Substitutions in a minibinder against a Methanohalobium AIG2 family protein

The target was an AIG2 family protein from Methanohalobium.

Target sequence: MYVFVYGTLKSGCVNSNLLNDADFISSASTIDKYTMLDFGIFPGVVEGNTSKIYGEVYDVDFNTLVSIDEFEGVWFCRDEVRLDNNIIAYMYFLVQIPDAFDNKYEIVESGNWQC

Starting binder sequence: SDEIREAFKTSEGALAEIERYGQPIMERLQKKGIIKDPDFAVEILQEMAETGALERAYHFFAAFSEEAAQ

Here is the predicted structure of the unmutated complex.
């Protein structure tokens, strides 16, 4: 199963250990455009037209996918996206922003979040 | 640690750990140039714990705690 990660799960980022048992496939970007928000310690992607999203593709087993789902929690929901290498992968979208954080983010114009 | 993992099994335990240790951890990370706003980083961890995003809160807290100790 392919998972596309753009935030703290990326290689060298703080939560990359959740992918220790996964196989790195490649860097990639989304075909479609979205809007990436930066909350300081993690990014989130929502519907929008700001940029492609840049990240990394991993081949994960079912146990790893369950672990990522539990980590992403209720703030994120996964859906399938087409990548520039023709892979269809799961990507986690920010589906809820707590009211306390409304307007407390920066837009990542490049779609390429650096940890 | 096993103690952090146990605390983060409930919102109450997670919030207690974040309240006690969160600010010192984030201030240390700011001094290391890893984060810019310790107060907002603590607020985000608290919101994760309050909303029941406990696995997310645990993984961030544990990773930041380890980084701050280095």
């Amino acid at each position: 199963m392919y998972v596309f990660v753009y935030g703290t799960l990326k290689s060298g980022c703080v939560n990359s250990n959740l992918l220790n048992d996964a196989d790195f496939i490649s860097s990639a970007s989304t075909i479609d455009k979205y809007t990436m928000l930066d909350f300081g310690i993690f990014p989130g992607v929502v519907e929008g037209n700001t940029s492609k999203i840049y990240g990394e593709v991993y081949d994960v087993d079912f146990n790893t996918l369950v672990s990522i789902d539990e980590f992403e929690g209720v703030w994120f929901c996964r859906d399938e996206v087409r990548l520039d290498n023709n892979i269809i992968a799961y990507m986690y979208f920010l589906v809820q922003i707590p009211d306390a954080f409304d307007n407390k983010y920066e837009i990542v114009e490049s779609g390429n979040w650096q940890c | 640690s096993d103690e952090i993992r146990e605390a983060f099994k409930t919102s109450e335990g997670a919030l207690a750990e974040i309240e006690r240790y969160g600010q010192p951890i984030m201030e240390r990370l700011q001094k290391k140039g890893i984060i810019k706003d310790p107060d907002f980083a603590v607020e985000i961890l608290q919101e994760m714990a309050e909303t029941g995003a406990l696995e997310r809160a645990y993984h961030f807290f544990a990773a930041f705690s380890e980084e701050a100790a280095q």

All structures and binding effects described here were computed, and none was measured.

The first mutant, M48Q, T51D and A53N, was predicted to bind better than the starting design. On binder helix 3, Gln48 stayed against target Trp75 but gave up methionine's contact with target Phe42. Asp51 kept threonine's hydrogen bond to target Trp75 and also packed against it. In the following loop, Asn53 hydrogen-bonded to the target's Val74 backbone, where alanine had made no lasting contact. Polar side chains may suit this patch, although their separate effects were unknown. This mutant became the working design.

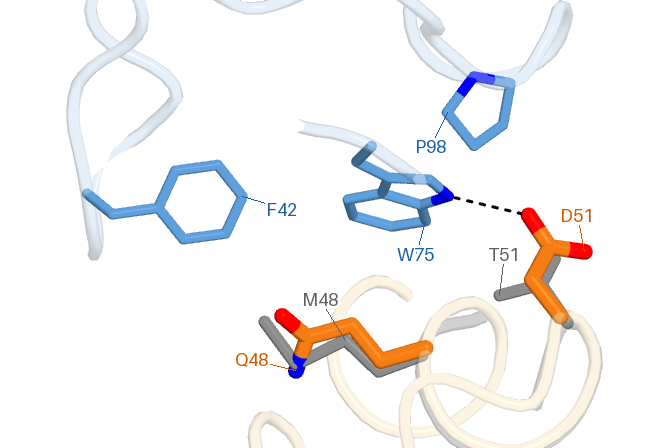
M48Q and T51D, with old side chains in gray, new ones in orange, and target Phe42, Trp75 and Pro98 in blue. Only one of the repeated predictions is pictured each time, with dashes for its possible hydrogen bonds; the text goes by what most predictions agree on, which may be fewer bonds.

Combining Q48M, N53S and R56Q gave worse predicted binding than the working design. Arg56, on binder helix 4, had formed a salt bridge with target Glu72 and lain against target Phe42, Phe71 and Phe76. The shorter, neutral glutamine reached only Phe71. Binder Ser53 also lost the backbone hydrogen bond, and the return of Met48 to target Phe42 evidently did not compensate.

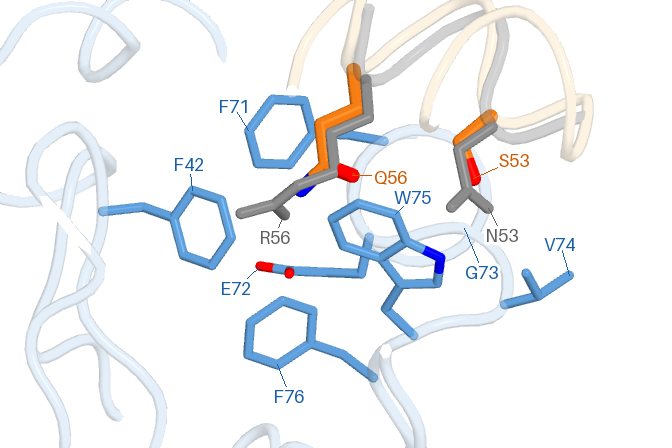
R56Q and N53S near target Phe71, Glu72, Val74 and Phe76.

The I44R, H59R and F60Y mutant was predicted to bind far worse. On helix 3, Arg44 lost isoleucine's contact with target Phe42 and brought a positive charge near target Lys104, probably a poor match for this largely hydrophobic site. On helix 4, Tyr60 gained a hydrogen bond to target Thr8 but left target Val14, while Arg59 kept histidine's partners, target Leu18 and Phe71.

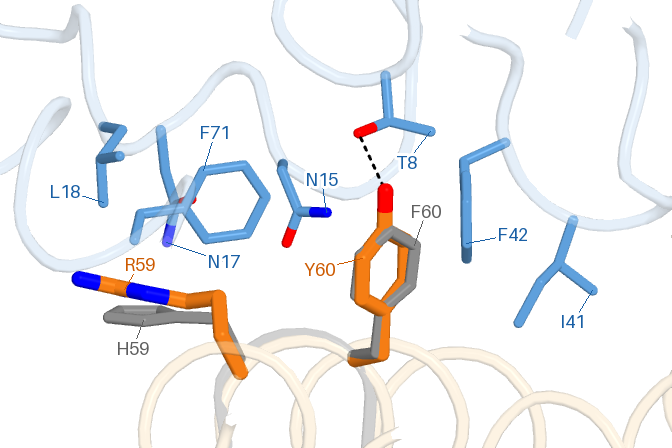
F60Y and H59R with target Thr8, Leu18, Phe42 and Phe71.

With F40W, E55T and A63L, predicted binding was much worse. The larger Trp40 on helix 3 traded target Phe101 for Gly40 and Tyr105, suggesting that it could not sit as phenylalanine had. On helix 4, Thr55 still met target Glu70, and Leu63 reached target Asn15 as well as Val14. The added contacts did not make a better design.

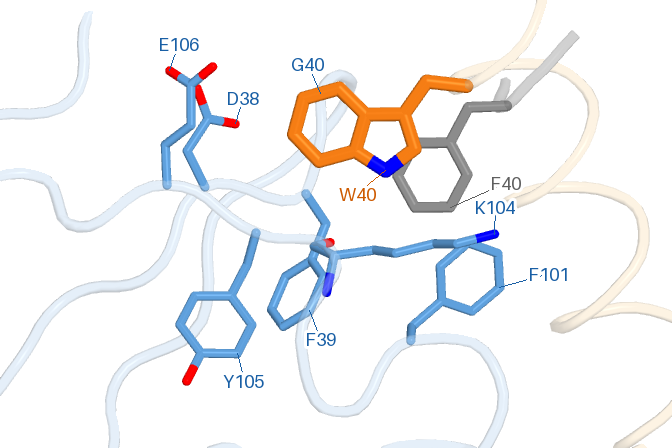
F40W among target Phe39, Gly40, Phe101, Lys104 and Tyr105.

A mutant carrying F40Q, H59W and F64I was expected to bind far worse. Binder Gln40 hydrogen-bonded to the target's Lys104 backbone but gave up the ring's packing against target Phe39, Phe101 and Lys104. On helix 4, Ile64 lost steady contact with target Val14 and Ile41, whereas Trp59 kept histidine's partners. Lost hydrophobic packing at positions 40 and 64 was a plausible cause.

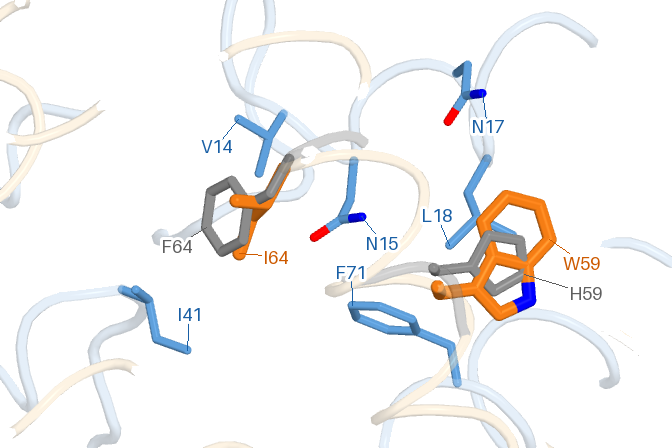
H59W and F64I beside target Val14, Leu18, Ile41 and Phe71.

Together, I44D, E47R and Q48V on helix 3 made predicted binding worse. Binder Asp44 lost target Phe39 and Phe42 and placed a carboxylate among nonpolar side chains. Binder Arg47 left target Trp75 and approached the like charge of target Lys104. Either mismatch could have been costly. Val48 still touched target Trp75, but the binder's Asn53 lost its hydrogen bond.

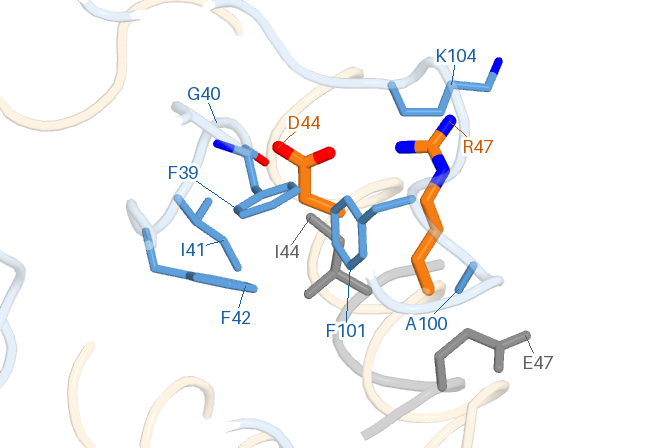
I44D and E47R with target Phe39, Phe42, Phe101 and Lys104.

The combination of F40Y, Q48M and R56L was modelled as binding much worse. Binder Leu56 could form no salt bridge and retained only target Phe71, so a hydrophobic side chain seemed an inadequate stand-in for arginine. The binder's Phe60 also lost contact with that ring. Tyr40 exchanged packing on target Phe39 for a hydrogen bond to the target's Lys104 backbone, and Met48 regained target Phe42.

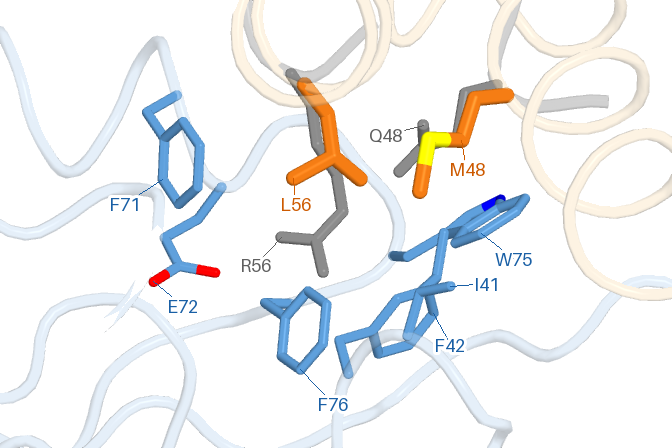
R56L and Q48M near target Phe42, Phe71, Glu72 and Trp75.

For F40I, I44V and N53E, the prediction was far worse binding. Binder Ile40 only grazed target Phe39 and Gly40, and the smaller Val44 no longer reached target Phe39. In the binder loop, Glu53 preserved the backbone hydrogen bond and added packing along target Gly73, Val74 and Trp75. The thinner contact along helix 3 seemed the likelier explanation.

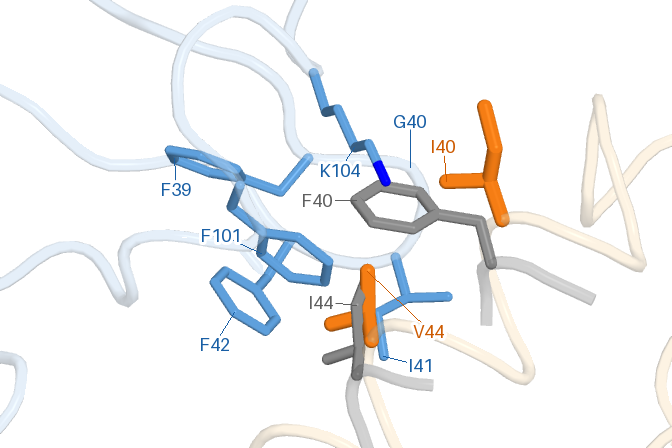
I44V and F40I facing target Phe39, Ile41, Phe42 and Phe101.

I44L, N53L and F64W left predicted binding about the same. Binder Leu44 stayed on target Ile41, Phe42 and Phe101 while swapping Phe39 for Trp75. Leu53 replaced the loop's hydrogen bond with packing against target Gly73 and Trp75, and Trp64 kept target Ile41 but lost Val14. New nonpolar contacts may have balanced the losses, which included binder Arg56's packing on target Phe42 and Phe76. The working design stayed as it was.

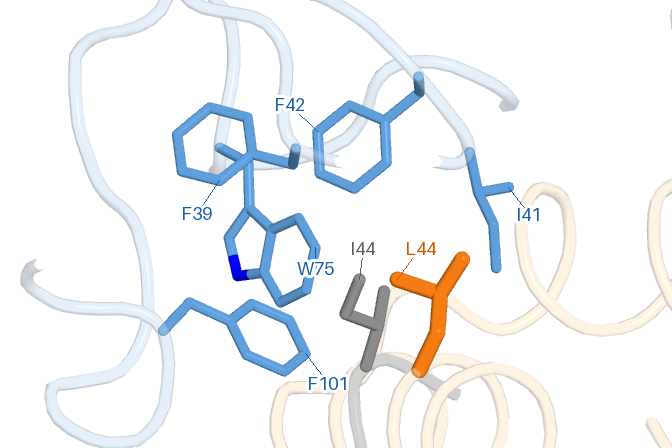
I44L among target Phe39, Ile41, Phe42, Trp75 and Phe101.

The F40M, R56K and F60V mutant was predicted to bind far worse. Binder Phe60 had spanned target Thr8, Val14, Phe42 and Phe71, whereas the much smaller valine touched only target Ile41. Met40 lost target Phe101, and Lys56 lost target Phe76 while keeping the salt bridge to Glu72. Preserving that charge pair was apparently not enough with both binder rings gone.

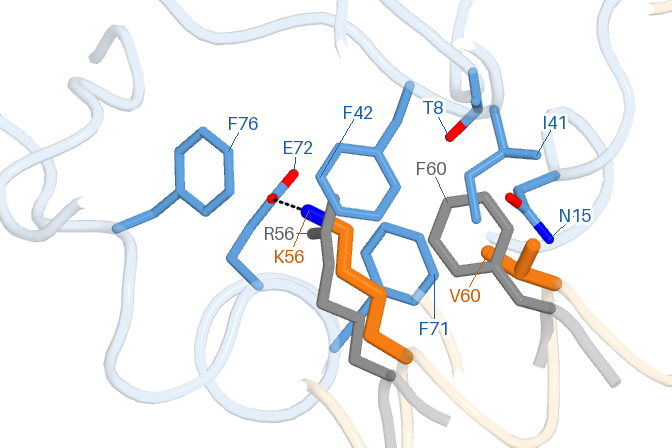
R56K and F60V with target Thr8, Ile41, Phe42, Phe71 and Glu72.

Introducing Q48M, D51T and N53P made computed binding much worse. Binder Met48 recovered target Phe42, but Thr51 only brushed target Trp75 and Pro98, without the hydrogen bond it had made in the starting design. Pro53 rested on target Gly73 and had no donor for the target's Val74 backbone. Losing both hydrogen bonds, perhaps because proline also constrained the loop, could account for the result.

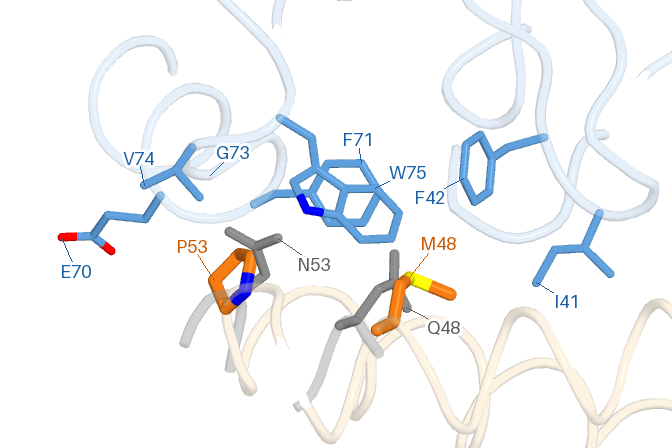
N53P and Q48M beside target Phe42, Gly73, Val74 and Trp75.

A mutant with Q30H, F61Y and E67L was predicted to bind better. Binder position 30 on helix 2 and position 61 on helix 4 had no persistent target contact before or after substitution. Leu67, near the end of helix 4, made only a glancing contact with target Val14, which glutamate had lacked. The contacts did not explain the gain. All three substitutions were carried into the working design.

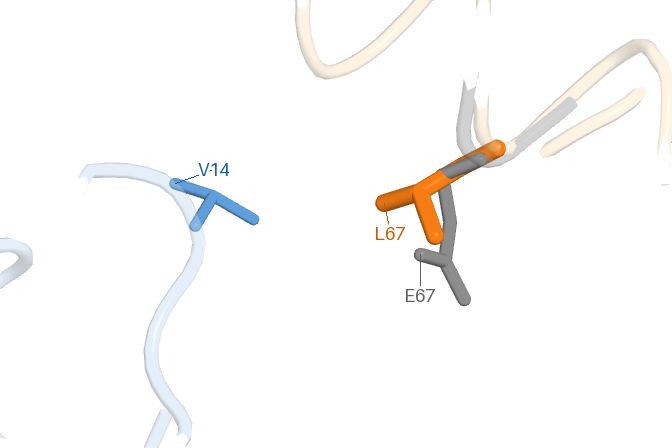
E67L next to target Val14.

Against this updated working design, E43F, E47I and E55F gave worse predicted binding. Binder Phe43 lay against target Ala100 and Phe101 but forfeited glutamate's salt bridge to target Lys104. Ile47 kept target Trp75, Pro98 and Phe101, and Phe55 reached target Phe71 in addition to Glu70. The extra nonpolar contact may not have repaid the loss of the charges.

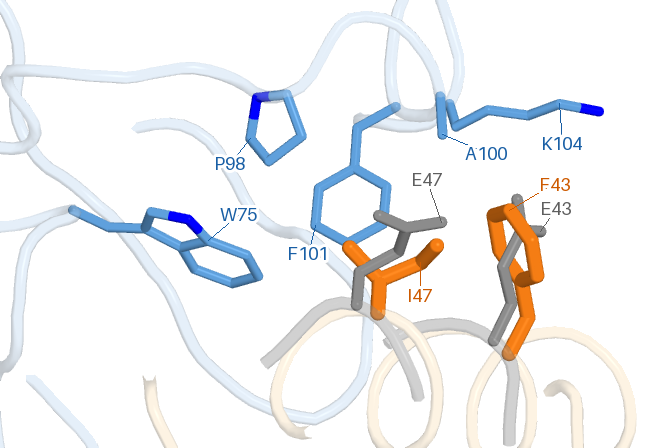
E47I and E43F near target Trp75, Pro98, Phe101 and Lys104.

The H59Q, F60G and A63Y mutant was expected to bind far worse. Glycine removed the binder ring that had touched target Thr8, Val14, Ile41, Phe42 and Phe71, probably leaving a gap and perhaps loosening helix 4. Gln59 lost target Leu18, while Tyr63 reached only target Val14, as alanine had. The binder also shifted its position on the target.

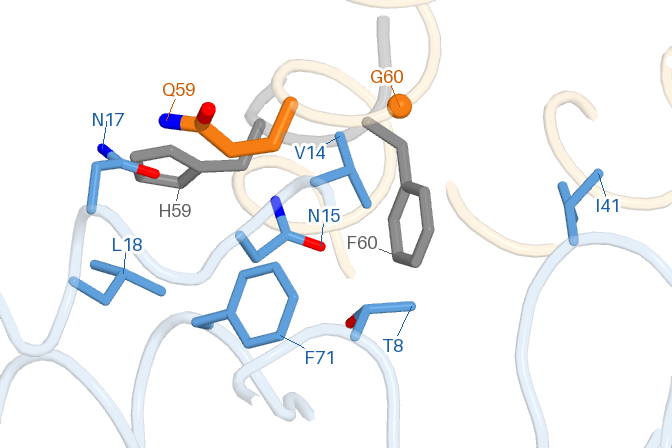
F60G and H59Q with target Thr8, Val14, Leu18, Ile41 and Phe71.

Predicted binding was much worse with Q48L, N53Q and L67E. Binder Leu48 still touched target Trp75, and Gln53 kept the hydrogen bond to the target's Val74 backbone while adding packing. Glu67 lost the faint contact with target Val14. Elsewhere, binder Asp51, Phe60 and Ala63 stopped packing against target Trp75, Ile41 and Val14, respectively. These scattered losses did not clearly explain so large a drop.

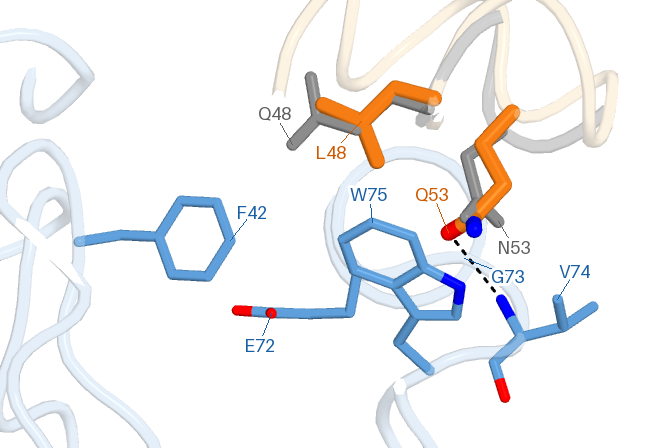
N53Q and Q48L beside target Gly73, Val74 and Trp75.

F40Y, E43D and F64L produced a mutant predicted to bind far worse. The shorter binder Asp43 stayed on target Phe101 but lost the salt bridge to target Lys104. Tyr40 kept phenylalanine's partners and added a hydrogen bond to that lysine's backbone. Leu64 retained target Ile41, while binder Phe60 lost target Val14. The missing salt bridge may have contributed, although no mutant isolated it.

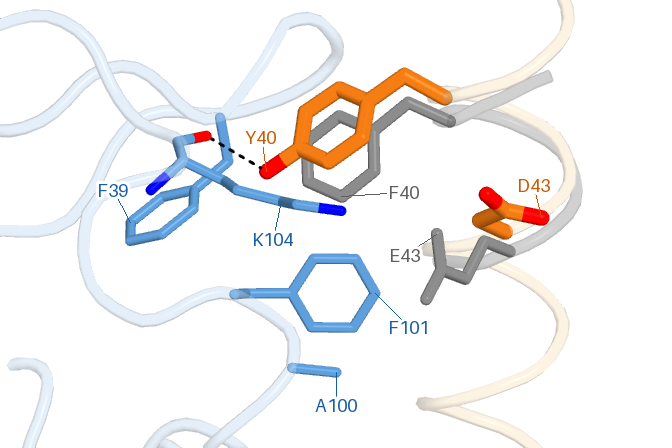
F40Y and E43D facing target Phe39, Ala100, Phe101 and Lys104.

The best design overall carried Q30H, M48Q, T51D, A53N, F61Y and E67L, and it was predicted to bind far better than the starting design, with a confidently modelled interface.

Final binder sequence: SDEIREAFKTSEGALAEIERYGQPIMERLHKKGIIKDPDFAVEILQEQAEDGNLERAYHFYAAFSELAAQ

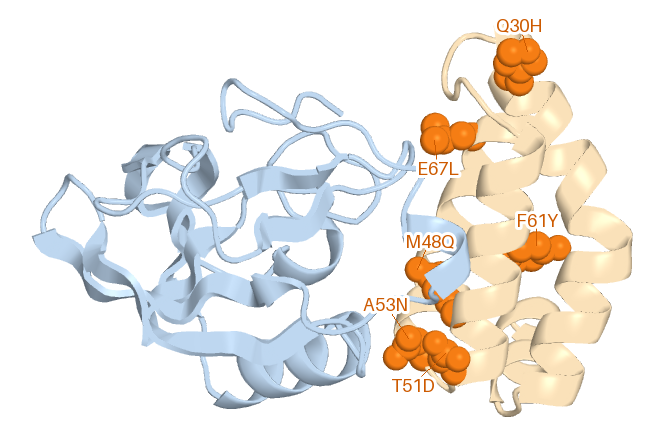
The final complex, with the target in pale blue, the binder in pale orange and side chains that differ from the start as orange spheres.

For this target, the predictions favored a hydrophobic interface on binder helices 3 and 4, supported by specific polar contacts. Because substitutions always came in threes, each positional preference was an inference. Binder Phe40 covered target Phe39, Phe101 and Lys104, and binder Phe60 covered target Thr8, Val14, Ile41, Phe42 and Phe71. Every mutant replacing either ring, even with tyrosine, was predicted to bind far worse. Binder position 44 suited isoleucine or leucine, and position 56 suited arginine, which paired with target Glu72 while lying against aromatic rings.

Around target Trp75 and Val74, the predictions favored binder Gln48, Asp51 and Asn53 as a set, although leucine at 53 was tolerated in one combination. They also favored keeping binder Glu43 near target Lys104, binder Glu47 against target Trp75, and the binder's His30, Tyr61 and Leu67 together despite their minimal contact. The changes to avoid, by the same predictions, were charge at position 44, positive residues near target Lys104, smaller side chains at 40, 56 or 60, and proline at 53.